Q: The target is the chromo domain of human chromodomain-helicase-DNA-binding protein 9: VEVDRVLEVSFCEDKDTGEPVIYYLVKWCSLPYEDSTWELKEDVDLAKIEEFEQLQASRPDTRRLDR

The starting design is a 94-residue minibinder: QHLHLPGNFIVVIILDSKKEADELLKLIKENGIEVVPFRAFPVKGPPKGKRIAEIYFKRDDEIKNQLIDILENFGYSSDIELEEDGLHIIAARQ

Modelled complex:
Amino acid sequence: VEVDRVLEVSFCEDKDTGEPVIYYLVKWCSLPYEDSTWELKEDVDLAKIEEFEQLQASRPDTRRLDR
Amino acid sequence: QHLHLPGNFIVVIILDSKKEADELLKLIKENGIEVVPFRAFPVKGPPKGKRIAEIYFKRDDEIKNQLIDILENFGYSSDIELEEDGLHIIAARQ
Repeated sequence: VEVDRVLEVSFCEDKDTGEPVIYYLVKWCSLPYEDSTWELKEDVDLAKIEEFEQLQASRPDTRRLDR
Repeated sequence: QHLHLPGNFIVVIILDSKKEADELLKLIKENGIEVVPFRAFPVKGPPKGKRIAEIYFKRDDEIKNQLIDILENFGYSSDIELEEDGLHIIAARQ
């Protein structure tokens, strides 16, 4: 099963080493969104990551929330 | 010109918590949208706490636009992707 697209990113800590790691939420080809999984950055096609990052960068920044 | 949308619309929302999912569902209902089931399920594996909410409905551009508008006011931006099985609207926190 191949990666369809990346839906989200999360920054976690490696359980064994305590070092930061990057996970991507992956939508799989031919599987429903319910079967999406978090995958390590190194396990995800770079092209899919770049597509996700380009979409994130183009998101409108029209709302500002001050606390 | 063949710019007709497919017969199914799927809104997928990547949420940070169950609390956000519950708040979003309440907001959607307050705006009178009760046509489709709201399904929210936890994402398996680390990191934990994230949920994917899915709203599946037959083509209705008014509901689609209302949902996008609600999501933007909730702090979520959306991308639209046309697939063979339907129009997919992917929303995540701005």

What does the site offer?

A: The target presents nonpolar and aromatic strand residues, including L7, Y23, L25 and W38, along with a loop bearing Y33 and E34 and positive charges at R5 and R59. All structures and outcomes here are computed rather than measured. Each mutant is compared with the baseline, the best design so far, which is initially the starting binder.

Q: Does P46M+E54W+G75D+I90R hurt or help binding?

A: It is predicted to hurt. The substitutions alter two binder loops and put bulky tryptophan and charged arginine on strands. Neither this mutant nor the starting design docks reliably, so contacts cannot explain the decline.

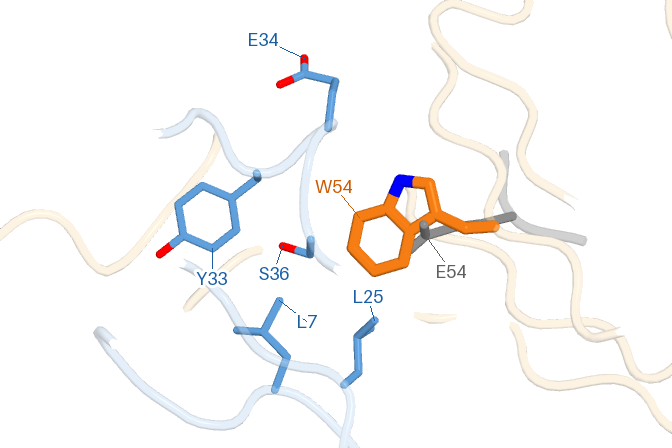
E54W near target L25 and Y33, with the old binder overlaid on the new pose (old side chain gray, new orange, target blue). Only one of the repeated predictions is pictured each time, with dashes for its possible hydrogen bonds; the text follows the consensus of the predictions, so the two can differ.

Q: Does P6Y+V12I+L25G+P47I compromise binding?

A: No, it roughly matches the baseline in the prediction. The binder trades two loop prolines for larger residues, enlarges a strand valine and takes glycine into its first helix. Its placement remains uncertain, and nothing is kept.

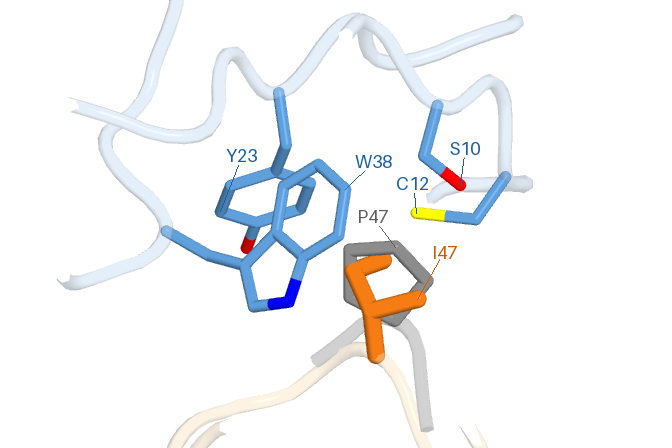
P47I with target S10, C12, Y23 and W38.

Q: What does I14M+F41N+E72Y do to the strength of the complex?

A: It is expected to weaken it. The binder's strands lose a branched side chain and an aromatic ring, while a helix exchanges charge for tyrosine. No dependable pose shows which matters.

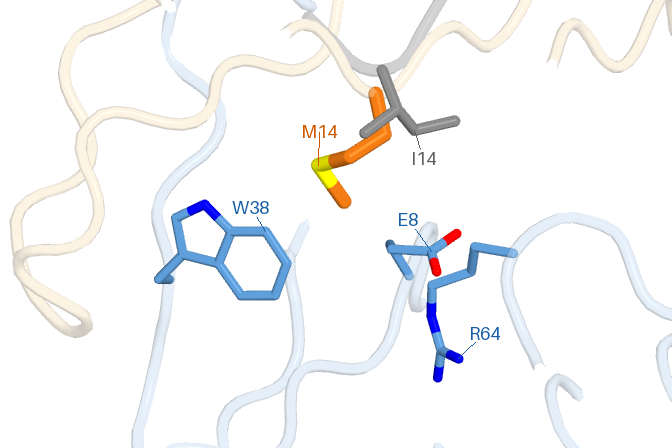
Overlay of I14M with target E8, W38 and R64.

Q: How does binding shift, if at all, with V12Y+F41H+P46E?

A: Predicted binding shifts downward. All three binder positions become more polar, but the docking is again too uncertain to supply an explanation.

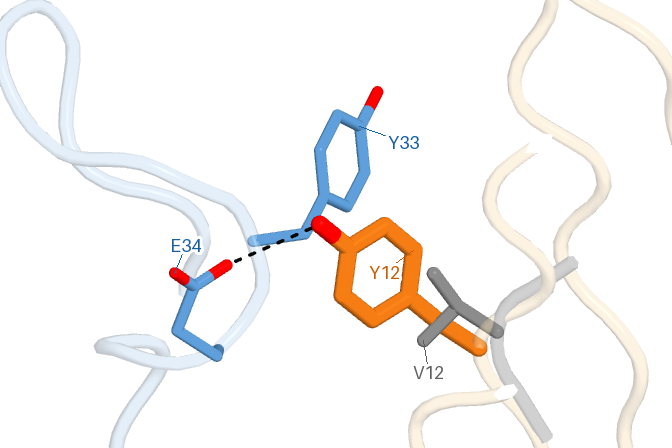
Overlay of V12Y beside target Y33 and E34.

Q: Is V12I+P47I+I80E beneficial, detrimental or neutral?

A: Beneficial in the prediction, and it becomes the baseline. The binder now takes a defined position, with strand residue I12 against target Y33 and loop residue I47 against target S10, C12, Y23 and W38. Isoleucine plausibly suits these aromatic surfaces. Binder E80 makes no consistent contact. Both isoleucines appear earlier without a gain, so either I80E contributes indirectly or P6Y+L25G masks their value.

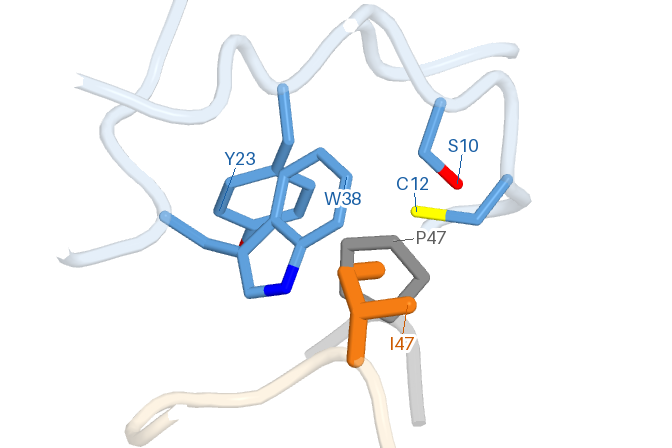
P47I beside target S10, C12, Y23 and W38.

Q: Does F41Y+H88L+I90D+A91D hurt or help?

A: It hurts predicted binding. Binder positions 41, 88 and 90 all let go of target Y33, which also loses its hydrogen bond from binder H88. Neither new aspartate holds a contact, and the pose shifts. Uncovering that tyrosine probably outweighs the contacts gained elsewhere.

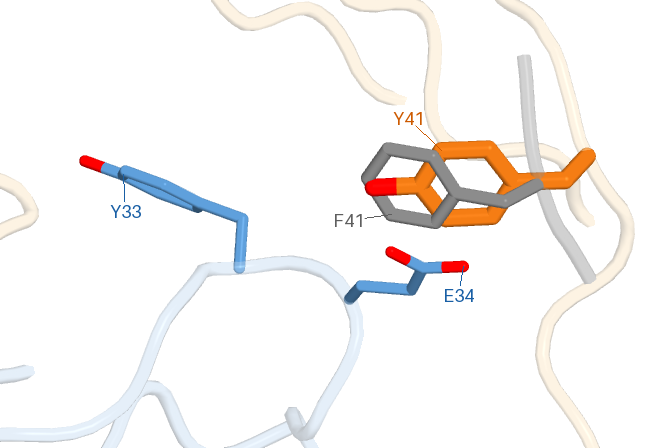
F41Y with target Y33 and E34.

Q: Does F41K+S77Q+S78D compromise binding?

A: Yes, according to the prediction, and the pose becomes unreliable. In the baseline, binder F41 lies against target Y33 and E34, while binder S77 hydrogen-bonds to target R59. Lysine may replace the flat ring poorly, though its effect is not isolated.

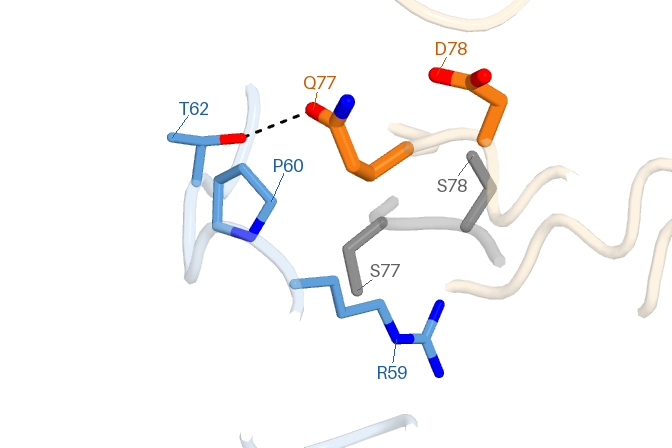
S77Q+S78D near target R59, P60 and T62.

Q: What does F9L+D79H+H88Y do to the complex?

A: It weakens the modelled complex. Binder H79 still touches target L55 but lacks aspartate's salt bridges to target R5 and R59. Binder Y88 rests on target Y33 without histidine's hydrogen bond. Those polar losses may matter, as may F9L, although that position has no stable target contact.

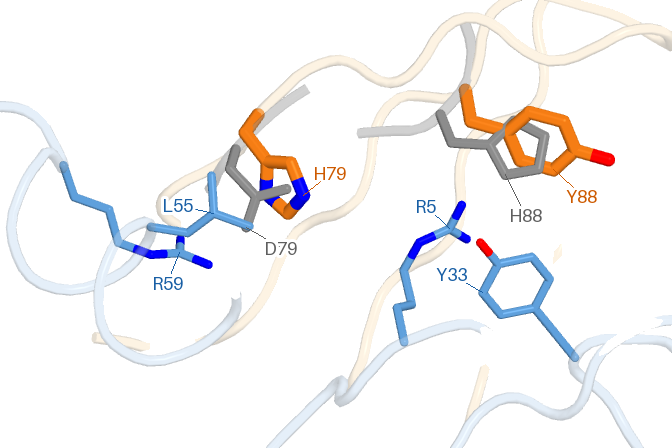
D79H+H88Y with target R5, Y33, L55 and R59.

Q: How does binding shift with Q94F?

A: Downward, in the prediction. The binder's last residue only grazes the target around P60, before and after, so the ring finds little to pack against. Elsewhere, binder D79 loses target R5 and L55, and binder I14 loses target L25, suggesting an indirect cost.

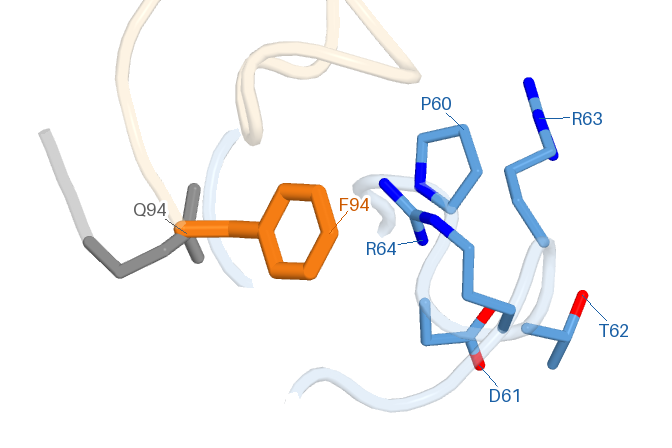
Q94F beside target residues P60 through R64.

Q: Which label fits Q94H: beneficial, detrimental or neutral?

A: Neutral, as computed, so the baseline stays. Histidine brushes target Q56, R59 and T62, remaining as peripheral as glutamine. Unlike phenylalanine, it costs no contacts elsewhere, which may explain why it is tolerated.

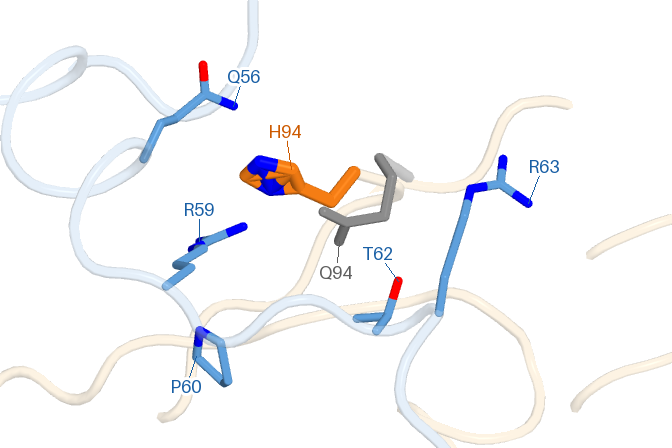
Q94H near target Q56, R59 and T62.

Q: Does I47P+S78D+E80I+L82F hurt or help?

A: It hurts predicted binding badly, leaving no credible pose. Two starting residues return, including proline in place of the isoleucine that covers target Y23 and W38. The other three positions have little or no target contact in the baseline, but could affect the binder's fourth strand.

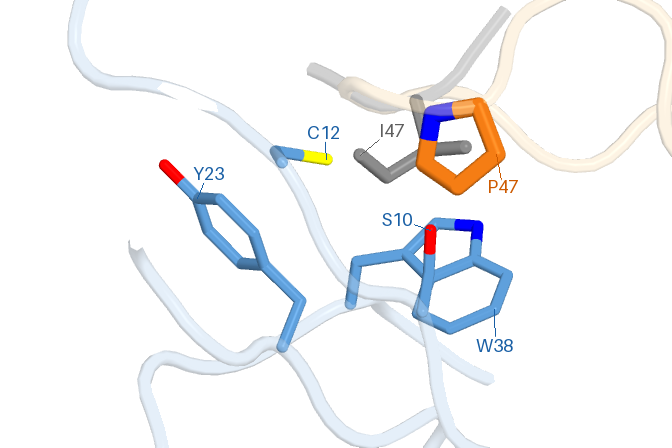
I47P with target S10, C12, Y23 and W38.

Q: Does K44T+I47Y+S77Q+H88E compromise binding?

A: Yes, predicted binding falls sharply and the docking becomes uncertain. Tyrosine may be too large for the patch that binder I47 occupies, while binder S77 and H88, hydrogen-bond partners of target R59 and Y33, are both replaced. The causes cannot be separated.

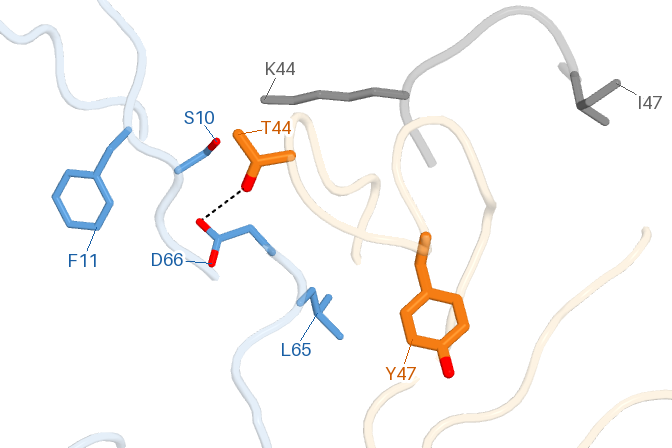
Overlay of I47Y+K44T with target S10, F11, L65 and D66.

Q: What does V43I+S77A+D79H+H88Y do to the complex's strength?

A: Nothing notable is predicted, and it is not kept. Binder I43 adds target L25 to its contact with target W38, while binder A77 gives up serine's hydrogen bonds. D79H+H88Y recurs from a weaker mutant, but here binder H79 hydrogen-bonds to target R5 and R59. That and the extra packing may offset the losses.

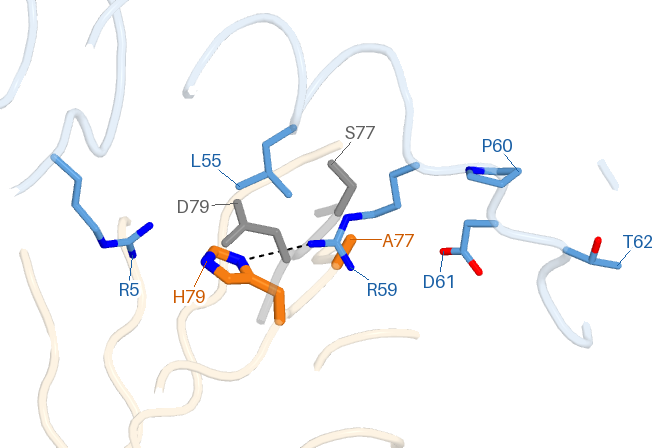
D79H+S77A near target R5, L55 and R59.

Q: How does binding shift with L67A+S77P+D79Y+E81I?

A: Predicted binding slips slightly. Removing both binder acids removes their salt bridges to the target's arginines, though binder Y79 still touches target L55 and binder I81 leans on target R5. Binder E83 picks up a salt bridge to that arginine, perhaps softening the loss.

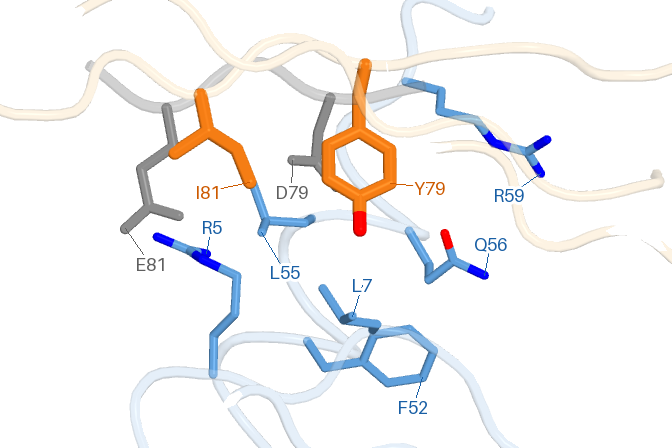
D79Y+E81I with target R5, L55 and R59.

Q: Is I47P+I70V+S77P+S78I beneficial, detrimental or neutral?

A: Detrimental in the prediction, with no trustworthy pose. Both mutants that restore binder P47 lose their defined docking, which suggests that isoleucine's packing on target Y23 and W38 matters, though neither tests it alone.

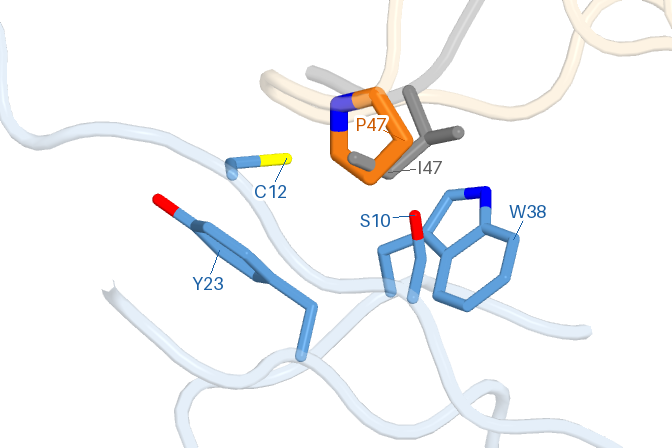
I47P near target S10, C12, Y23 and W38.

Q: Does K44N hurt or help?

A: It helps predicted binding and is carried forward. Lysine only skims target T37 and W38, and asparagine skims just the latter, so local contacts explain little. The benefit may be indirect: binder V43 reaches target L25, and binder K50 forms a salt bridge with target E8.

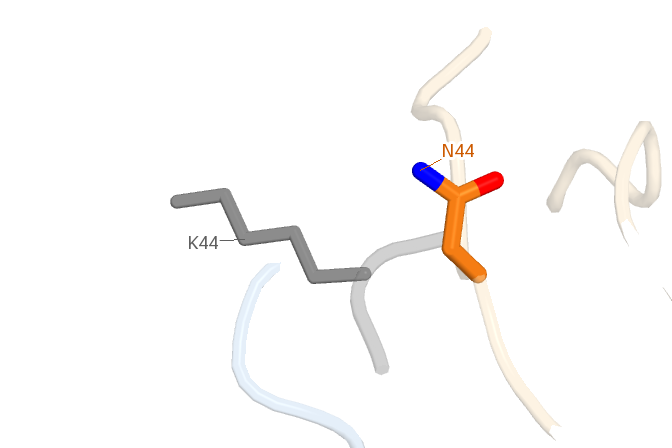
Overlay of K44N, with no target residue close enough to draw.

Q: Does V43I+N44K+S77P+L82V compromise binding?

A: No, it is a predicted improvement and becomes the baseline, despite restoring binder K44. Serine 77, which in the K44N binder hydrogen-bonds to the backbone of target L55, Q56 and S58, gives way to a proline resting on target R59 and P60. Binder I43 keeps target L25 and W38, and binder V82 has no lasting contact. Better nonpolar fit is plausible, but V43I and S77P also occur in mutants that bring no gain, so neither earns sole credit.

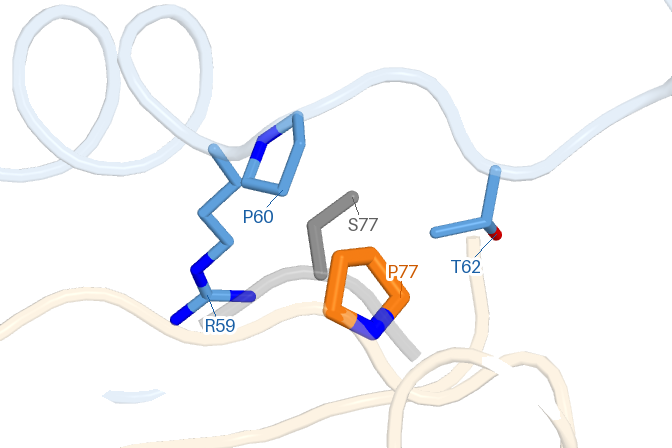
Overlay of S77P beside target R59, P60 and T62.

Q: What does I12L+I14K+I47V do to the complex?

A: It greatly weakens the modelled complex, and no reliable pose remains. Binder I14 packs against target L7, E8 and L25, so lysine would put charge beside two leucines, probably a poor trade despite the glutamate. The subtler substitutions may also loosen the fit against target Y33 and W38.

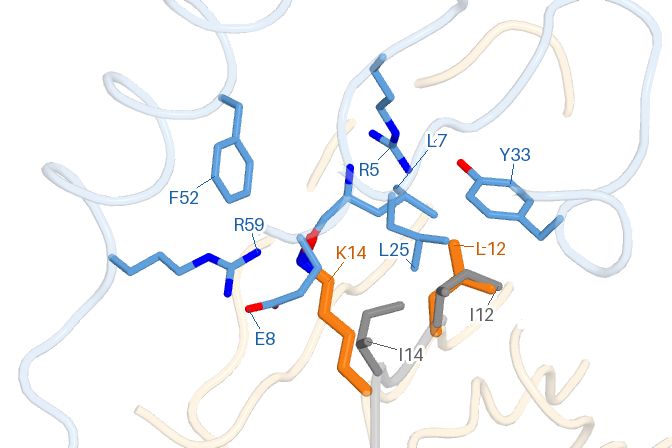
I14K+I12L with target L7, E8, L25 and Y33.

Q: How does binding shift with E72L+D79W+H88M?

A: Predicted binding drops steeply, and the binder's placement becomes uncertain. Tryptophan cannot reproduce binder D79's salt bridges to target R5 and R59, and methionine is unlikely to replace binder H88's hydrogen bond to target Y33. Binder E72's contact with target T62 is also at stake. Since histidine and tyrosine at binder position 79 accompany milder outcomes, lost charge alone seems insufficient.

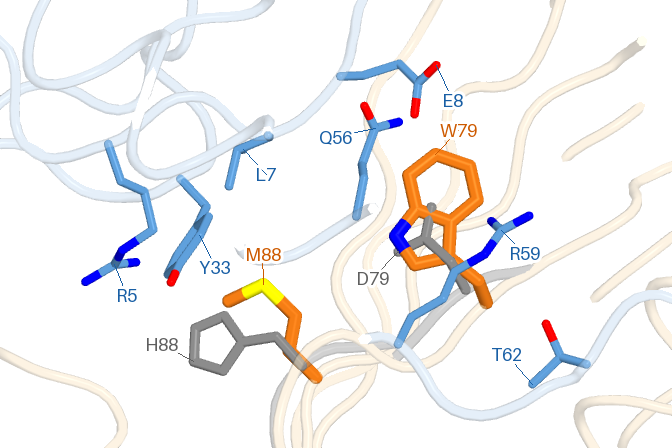
Overlay of D79W+H88M with target R5, Y33 and R59.

Q: Which design is best overall?

A: The one carrying V12I+V43I+P47I+S77P+I80E+L82V relative to the start. Its predicted binding is far better than the starting design's, with moderate confidence in the interface.

Its sequence is: QHLHLPGNFIVIIILDSKKEADELLKLIKENGIEVVPFRAFPIKGPIKGKRIAEIYFKRDDEIKNQLIDILENFGYPSDEEVEEDGLHIIAARQ

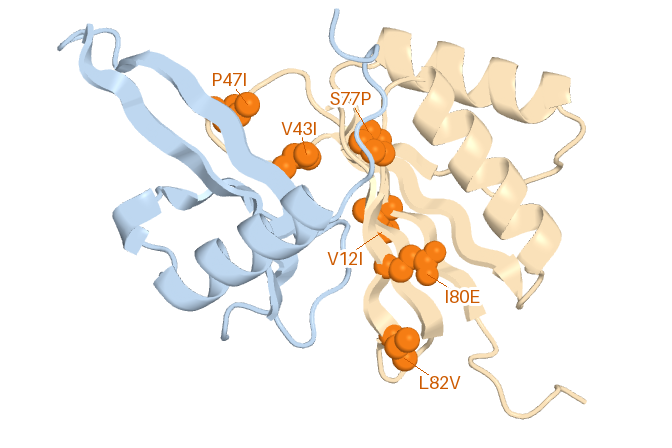
The final complex, with the target pale blue, the binder pale orange and side chains that differ from the start as orange spheres.

Q: What does this target want from a binder?

A: The predictions favor branched nonpolar side chains over the target's strands: binder I47 on target Y23 and W38, binder I43 on target L25 and W38, and binder I14 on target L7 and L25. They also favor surrounding target Y33 with binder I12, F41, I90 and a hydrogen-bonding H88.

Around that packing, the preferred design matches charges. Binder D79 pairs with target R5 and R59, binder E81 with target R5, and binder R39 with target E34. A compact proline at binder position 77 fits against target R59 and P60.

The predictions disfavor phenylalanine at binder position 94. They also argue against proline at 47, charge at 14, 41 or 90, and tryptophan at 79, although those warnings come from combined substitutions and are less certain for any single position.